How does a small protein hold on to a surface that mixes oil and charge? The target here, a YciI family protein from Acidobacteriaceae, offers aliphatic and aromatic side chains interspersed with lysine, arginine and glutamate. A binder has to cover the greasy parts without stranding polar groups away from water.

Target sequence: MSSSSPKRPDVPRNLKPYFLCLLKKGPRWNITEGNEDLMPKYLAWLRSETEARRILFAGPVTDRGDIIGIAVLAADTADEASAIADANPGIESGHFLAELHPCFLPALDGVKVEY

Starting binder, a 94-residue minibinder: MKYVELKPFKYGDILIKPSAEENDEKIIFIFDFKLNFNGEEKYARVLFILTKDGDFSMSVNSDDDEVAELIYNFVLANYPQFLMYIDKAELLLQ

Predicted structure:
């Protein structure tokens, strides 16, 4: 039986702060009429924020739960993270909600995505 | 057996016609695409199939494999909007 000193945790050393954005169904989720242009506006937002490096990466969640997407945001404060999310046209319209959580991840400076 | 249609919508030159049908075994959510691809009018059909035992799957069919790949990636990039239409169609089928 091992009686050596306690195991050192093998954990990443240079975790950096980010925000996890959970995109969720909003109060107007079931209102499709009159919102036919939401799709191109959503894509424009995603492309613009990714080009600006305010969104590092994003993607859908496909299990038909209340969480419909995720994004990782390069923001230093909750106010900055909220500003990025609030520019999402589906959040402005009430079709989506953003739930924001501060988190720590390995540095994402080298991650590059295209949308 | 039940069937609904939702209002068509566009993304640029891409026209999308959503519909859904339900039978005893499953609900099929249908998105019919018409688009201009390399100067030609092309078509694709995306199916989301929800079985009564809860399996939920997606498929894309087109006569042009490049169009099928394009539409697959387009749907994934816009998945929240498609899920919104899916949930609306399911509500209307009730």
């Amino acid at each position: 039986m091992s009686s050596s000193s306690p195991k050192r945790p093998d954990v990443p050393r240079n975790l950096k702060p980010y925000f996890l954005c959970l995109l969720k169904k909003g109060p107007r989720w079931n209102i499709t009429e009159g919102n036919e242009d939401l799709m191109p506006k959503y894509l424009a937002w995603l492309r613009s924020e990714t080009e600006a490096r305010r969104i590092l990466f994003a993607g859908p969640v496909t299990d038909r739960g209340d969480i419909i997407g995720i994004a990782v945001l390069a923001a230093d404060t909750a106010d900055e993270a909220s500003a990025i999310a609030d520019a999402n046209p589906g959040i402005e319209s009430g079709h989506f909600l953003a739930e924001l959580h501060p988190c720590f991840l390995p540095a994402l400076d080298g991650v590059k995505v295209e949308y | 057996m039940k069937y609904v249609e939702l209002k068509p919508f566009k993304y640029g030159d891409i026209l999308i016609k959503p519909s859904a049908e339900e039978n005893d075994e499953k609900i099929i959510f249908i998105f019919d695409f018409k688009l201009n691809f390399n100067g030609e009018e092309k078509y694709a059909r995306v199916l989301f199939i929800l079985t009564k035992d809860g399996d939920f799957s997606m498929s894309v069919n087109s006569d042009d494999d490049e169009v099928a790949e394009l539409i697959y990636n387009f749907v994934l990039a816009n998945y929240p909007q498609f899920l919104m239409y899916i949930d609306k169609a399911e509500l209307l089928l009730q």

Every structure and outcome below is computed, and none has been checked by experiment.

The binder begins with a helix against the target's Trp29, Met39, Ile68 and Phe96, forming salt bridges to target Lys25 and Arg64. A binder strand adds Phe9 and Tyr11 beside target Met39. Each design is compared with the parent sequence, meaning the best one so far.

Q: What does F82L do to predicted affinity for the target?

A: It leaves it about the same. Leucine rests against target Met39 just as the binder's Phe82 does, suggesting that this contact needs no aromatic ring. The parent sequence stays.

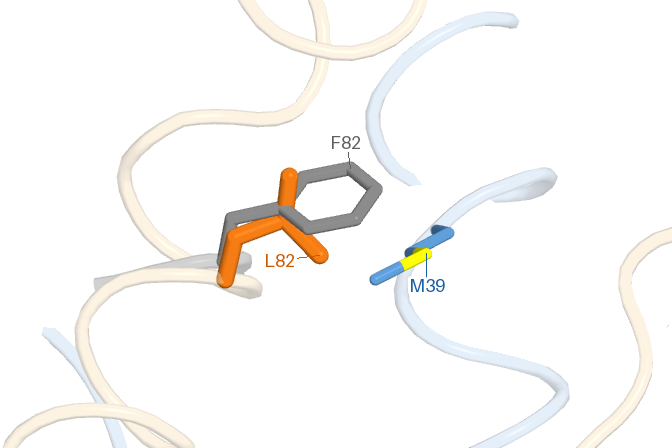
F82L beside target Met39, with the old side chain gray, the new one orange and target residues blue. Dashes in these pictures mark polar contacts in a single prediction; only those that persist from model to model count as bonds in the text.

Q: Quick check on F56Y/L83M: predicted gain, loss or wash?

A: A wash. On a binder strand, Tyr56 preserves the contact with target Arg64. In the helix, Met83 keeps target Trp29 and Ile68 but lets go of Arg64. Neither conservative substitution is carried forward.

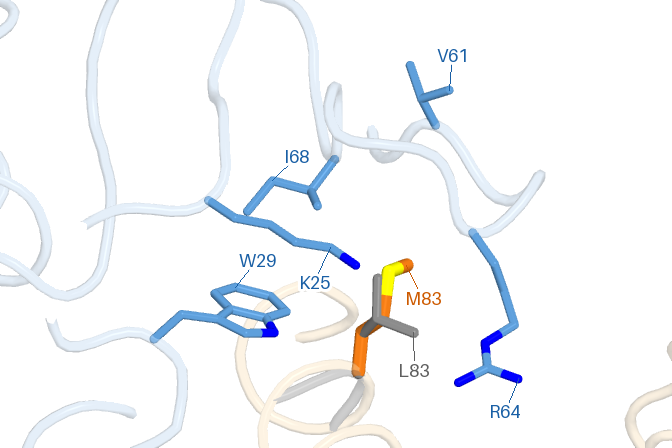
L83M with target Trp29, Arg64 and Ile68.

Q: Is a gain, a loss or no change expected from L91R?

A: No real change. The binder's Leu91 only grazes target Asn30, whereas arginine hydrogen-bonds to its side chain and backbone. A few contacts fade elsewhere, and the new bonds may merely replace bonds to water. Leucine stays.

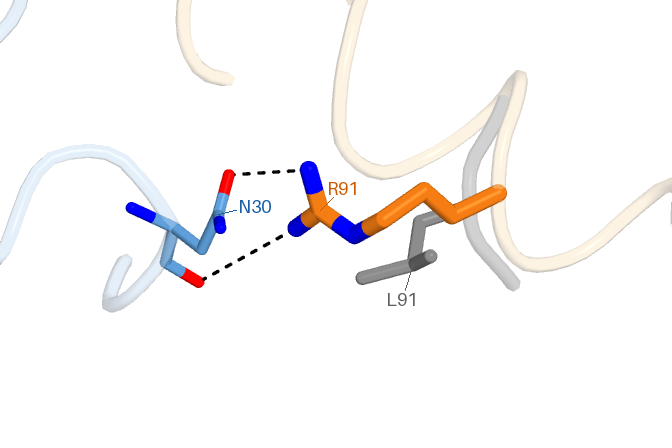
L91R next to target Asn30.

Q: What does E90D do to modelled affinity?

A: Very little. Aspartate is one carbon shorter than the binder's Glu90 but still forms the salt bridge with target Arg64, whose long, flexible side chain can apparently meet either acid. Glutamate stays.

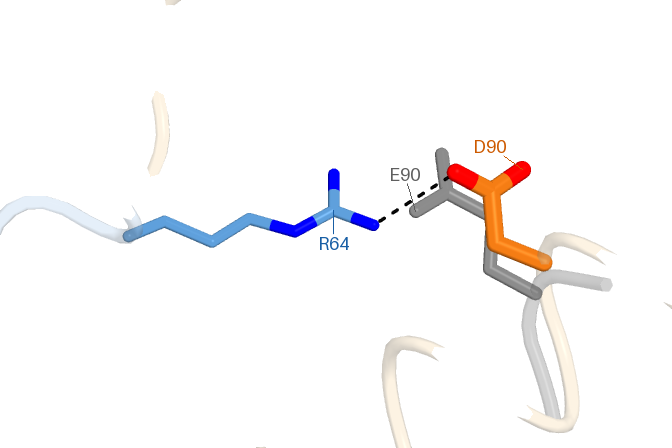
E90D and target Arg64.

Q: And L76K/Q81M: predicted gain, loss or wash?

A: A large loss, so the pair is dropped. In the parent helix, Leu76 brushes target Pro60, and Gln81 lies against target Leu38 and Met39. The variant has no reliable docked structure, so contacts cannot explain the loss or assign it to either substitution.

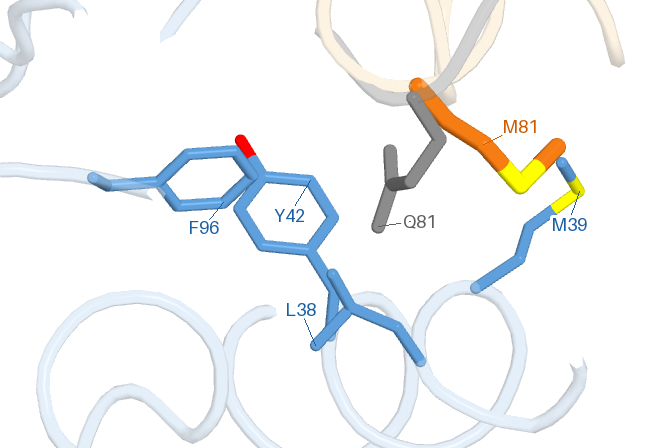
Q81M laid onto the parent's pose, near target Leu38, Met39, Tyr42 and Phe96.

Q: Gain, loss or no change predicted from Y11D/M84S?

A: A loss, with no trustworthy pose, and the parent sequence stands. The binder's Tyr11 covers target Met39, Pro40 and Leu43 and hydrogen-bonds to Arg47, while its Met84 sits among target Trp29, Thr32, Leu38 and His95. Small polar replacements plausibly give up too much packing, though either could be responsible.

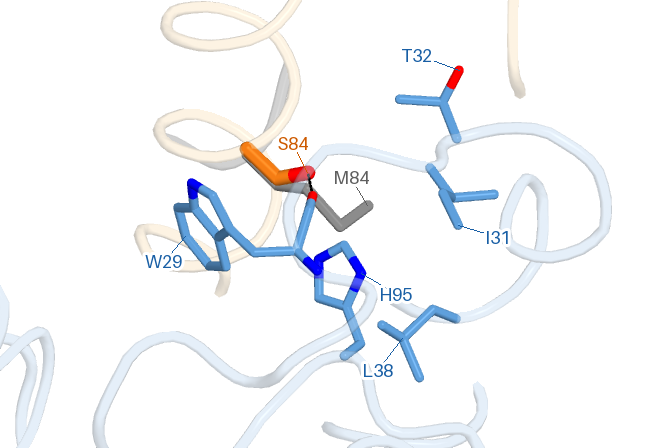
M84S among target Trp29, Thr32, Leu38 and His95.

Q: How does F9W/L76K/Y79M/Q81M affect predicted affinity?

A: It reduces it sharply, and the design is discarded. Besides repeating L76K/Q81M, it enlarges binder Phe9, which touches target Glu36 and Met39, and replaces binder Tyr79, which lies on target Pro60 and Thr62. The binder's placement becomes uncertain, leaving the cause unresolved.

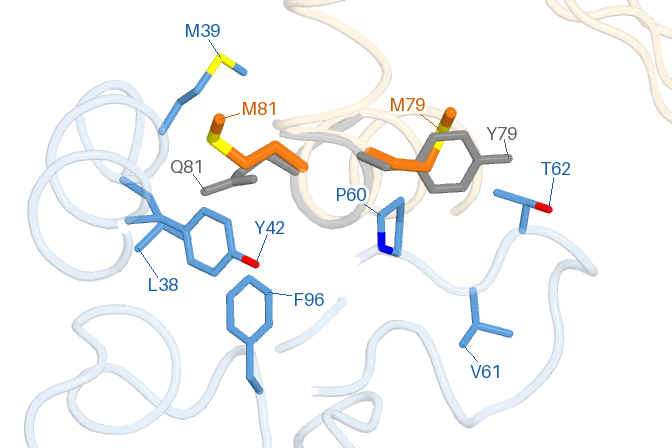
Q81M and Y79M laid onto the parent's pose, with target Leu38, Met39, Pro60 and Thr62.

Q: Quick check on K7L/L76Q/L83F/D87E: expected gain, loss or wash?

A: A large loss, again without a dependable pose, and nothing is kept. Replacing the binder's loop residue Lys7 removes a salt bridge to target Glu36, and Leu76 turns polar. Binder Leu83 and Asp87 both grow beside target Trp29 and Arg64, so crowding is one possible explanation.

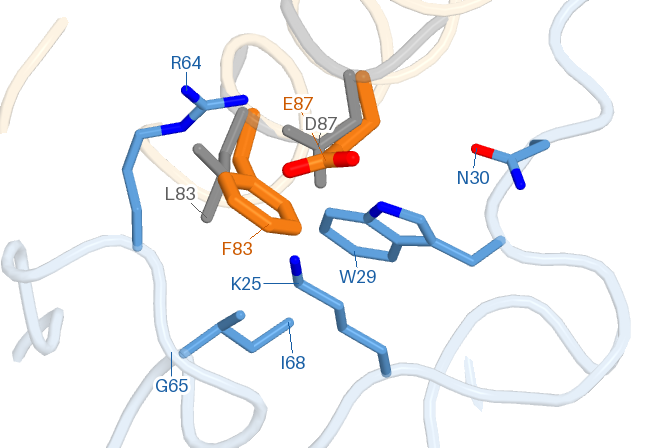
D87E and L83F laid onto the parent's pose, near target Lys25, Trp29, Arg64 and Ile68.

Q: Gain, loss or no change in the prediction for M84Q?

A: Essentially no change. Binder Gln84 keeps methionine's contacts with target Trp29 and His95, loses Thr32 and Leu38, and hydrogen-bonds to the Trp29 backbone. A polar side chain of similar length seems to make an even trade. Methionine stays.

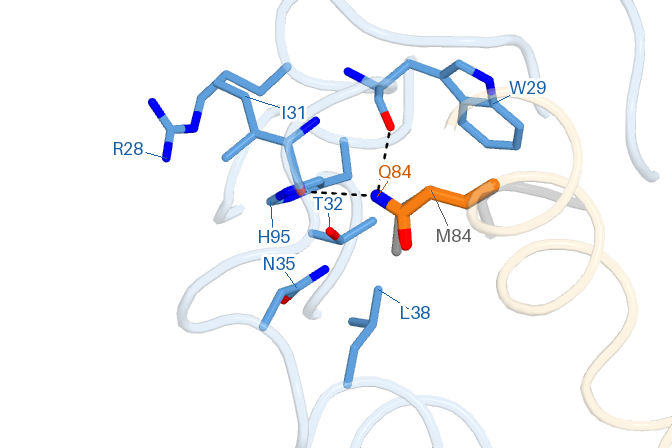
M84Q with target Trp29, Thr32, Leu38 and His95.

Q: What does Y79L/Q81D/M84F/D87A do to computed affinity?

A: It lowers it greatly, and the design is set aside. Alanine cannot reproduce binder Asp87's salt bridges to target Lys25 and Arg64 or its hydrogen bond to Trp29. Asp81 also brings charge to a position facing target Leu38 and Met39. Both are plausible costs, but four substitutions and no credible pose prevent a diagnosis.

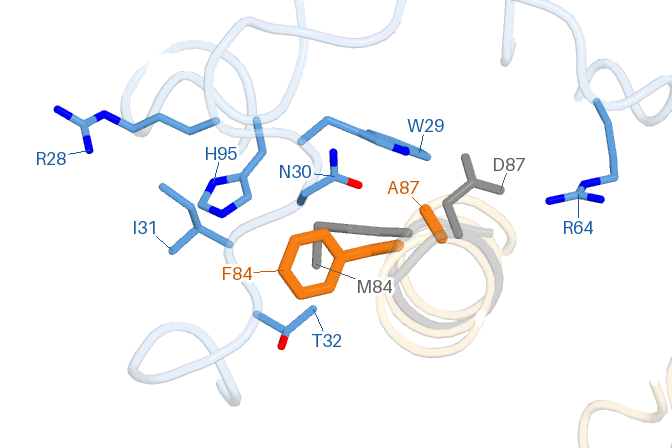
M84F and D87A laid onto the parent's pose, near target Trp29, Thr32, Arg64 and His95.

Q: Is A77L a predicted gain, loss or wash?

A: A gain. The binder's Ala77 hardly reaches target Tyr42 and Leu43, while leucine extends from the helix to contact Leu43 and Tyr115. It probably buries hydrophobic surface that a methyl group leaves uncovered. This design becomes the parent sequence.

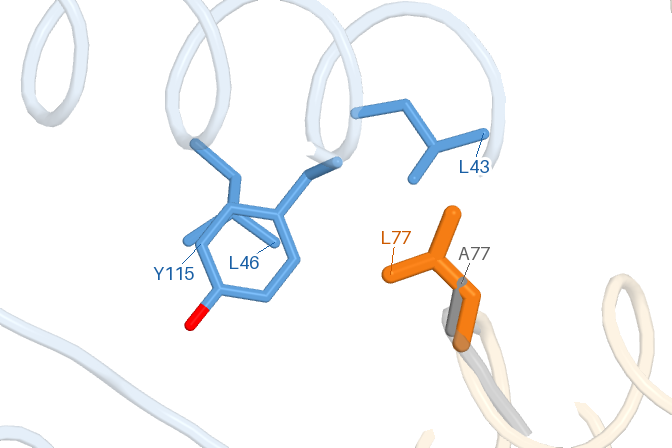
A77L with target Leu43, Leu46 and Tyr115.

Q: Gain, loss or no change expected from L83W?

A: A loss. Tryptophan keeps leucine's contacts with target Trp29, Arg64 and Ile68 and adds Lys25. Elsewhere, despite a new hydrogen bond from binder Tyr85, the Lys7 salt bridge, a Lys88 hydrogen bond and Met84's contact with target Leu38 disappear. The bulky ring may nudge the binder out of position. Leu83 stays.

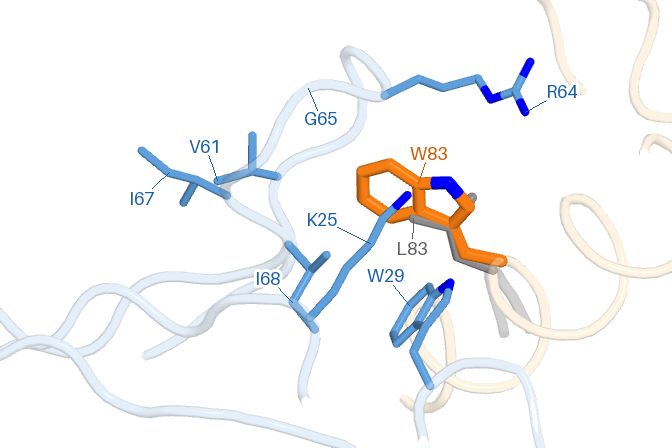
L83W among target Lys25, Trp29, Arg64 and Ile68.

Q: What does P80I do to predicted affinity?

A: It raises it. The binder's Pro80 touches target Leu23, Ile68 and Phe96, and isoleucine exchanges the Leu23 contact for Trp29. It likely fills this hydrophobic hollow better, and it restores a backbone NH to the helix. P80I joins A77L in the parent sequence.

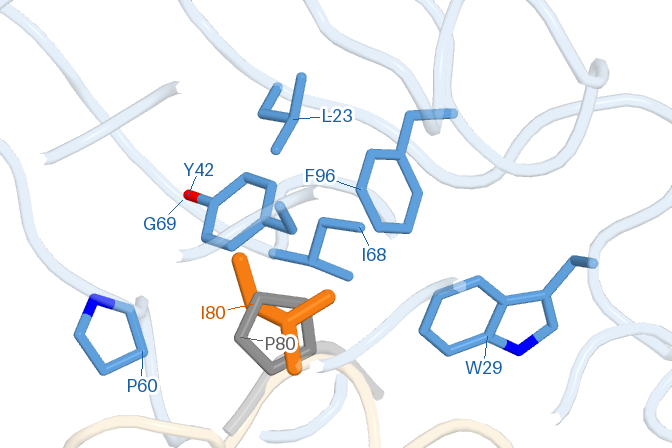
P80I among target Leu23, Trp29, Ile68 and Phe96.

Q: Quick check on I80V: modelled gain, loss or wash?

A: A loss. Binder Val80 keeps target Trp29, Ile68 and Phe96 and even adds Leu23 and Pro60, so the contacts alone do not explain it. Valine has the same backbone NH but one carbon fewer, which suggests that side-chain volume matters. Ile80 stays.

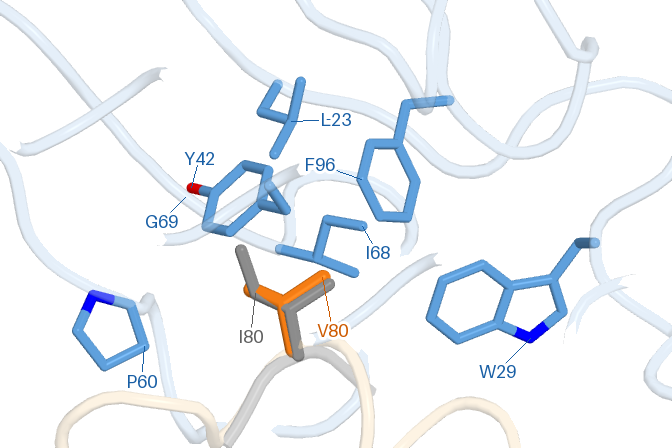
I80V with target Leu23, Trp29, Pro60, Ile68 and Phe96.

Q: Gain, loss or no change predicted from L76K/N78V?

A: A gain, and both substitutions enter the parent sequence. The contacts give little clue why: binder position 76 still skims target Pro60, position 78 still meets target Met39, and binder Leu83 loses target Arg64. Lys76 also appears in designs that fared badly, so its company seems to matter.

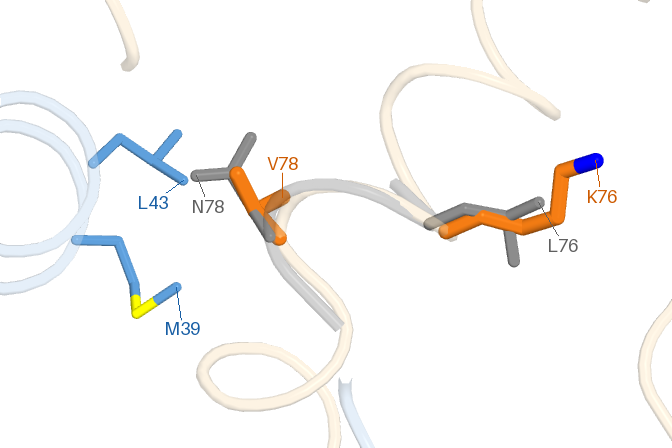
N78V and L76K, with target Met39 and Leu43.

Q: How does S57T change expected affinity?

A: It leaves it much as it is. Neither serine nor threonine at this binder strand position makes lasting contact with the target, so the added methyl has little to offer. Serine stays.

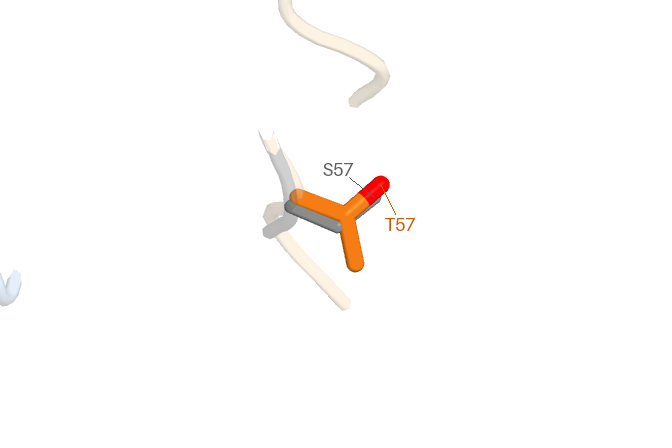
S57T, with no target residue close enough to draw.

Q: And M58F/V78N/Y79M/Q81M: predicted gain, loss or wash?

A: A gain, and all four are kept. Binder position 58, on a strand, has no steady target contact before or after. The restored Asn78 and new Met81 touch target Met39, like their predecessors. Met79 stays on target Pro60 and Thr62 but lacks tyrosine's hydrogen bond to the Thr62 backbone. Binder Ile80 gains target Tyr42, while Lys88 loses a hydrogen bond. The helix may be seated better, though no single substitution can take the credit.

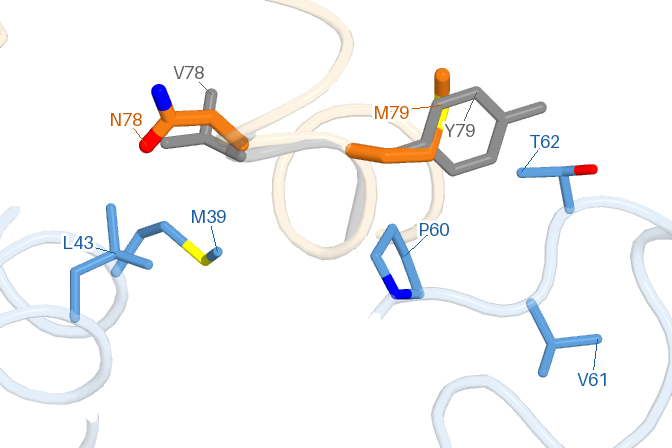
Y79M and V78N with target Met39, Leu43, Pro60 and Thr62.

That last design is the best overall, with a confidently modelled interface and predicted binding far better than at the start. It carries M58F/L76K/A77L/Y79M/P80I/Q81M.

Final sequence: MKYVELKPFKYGDILIKPSAEENDEKIIFIFDFKLNFNGEEKYARVLFILTKDGDFSFSVNSDDDEVAELIYNFVKLNMIMFLMYIDKAELLLQ

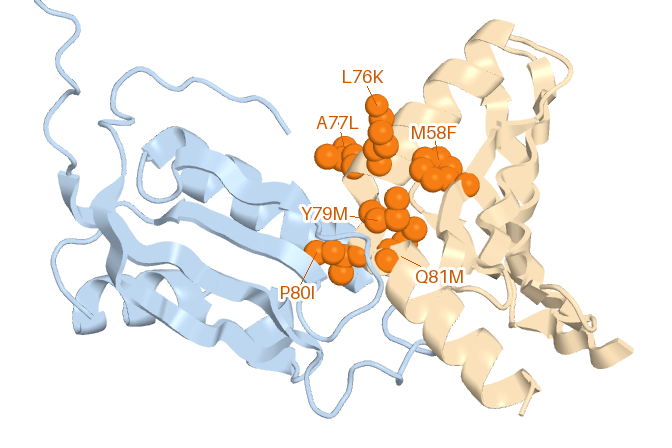
The final complex, with the target pale blue, the binder pale orange and side chains that differ from the start shown as orange spheres.

For this target, the predictions favor a helix with well-fitted hydrophobic side chains. The clearest evidence supports binder Leu77, against target Leu43 and Tyr115, and binder Ile80, among target Trp29, Met39, Tyr42, Ile68 and Phe96. Around them, position 83 suits a medium-sized nonpolar residue, and position 84 accepts methionine or glutamine. Methionines at 79 and 81 work in the final combination, though both also occur in designs predicted to bind poorly.

Binder Asp87 pairs with target Lys25 and Arg64, either acid at position 90 reaches Arg64, and the aromatic Phe9 and Tyr11 cover target Glu36, Met39 and Pro40. Positions 9, 11 and 87 are never changed alone, so the case for keeping them is less direct.

The predictions argue against tryptophan at 83, valine or proline at 80, and shrinking 11 and 84 together to small polar residues. Extra hydrogen bonds at the rim bring no clear benefit, and touching more target residues does not guarantee a better fit.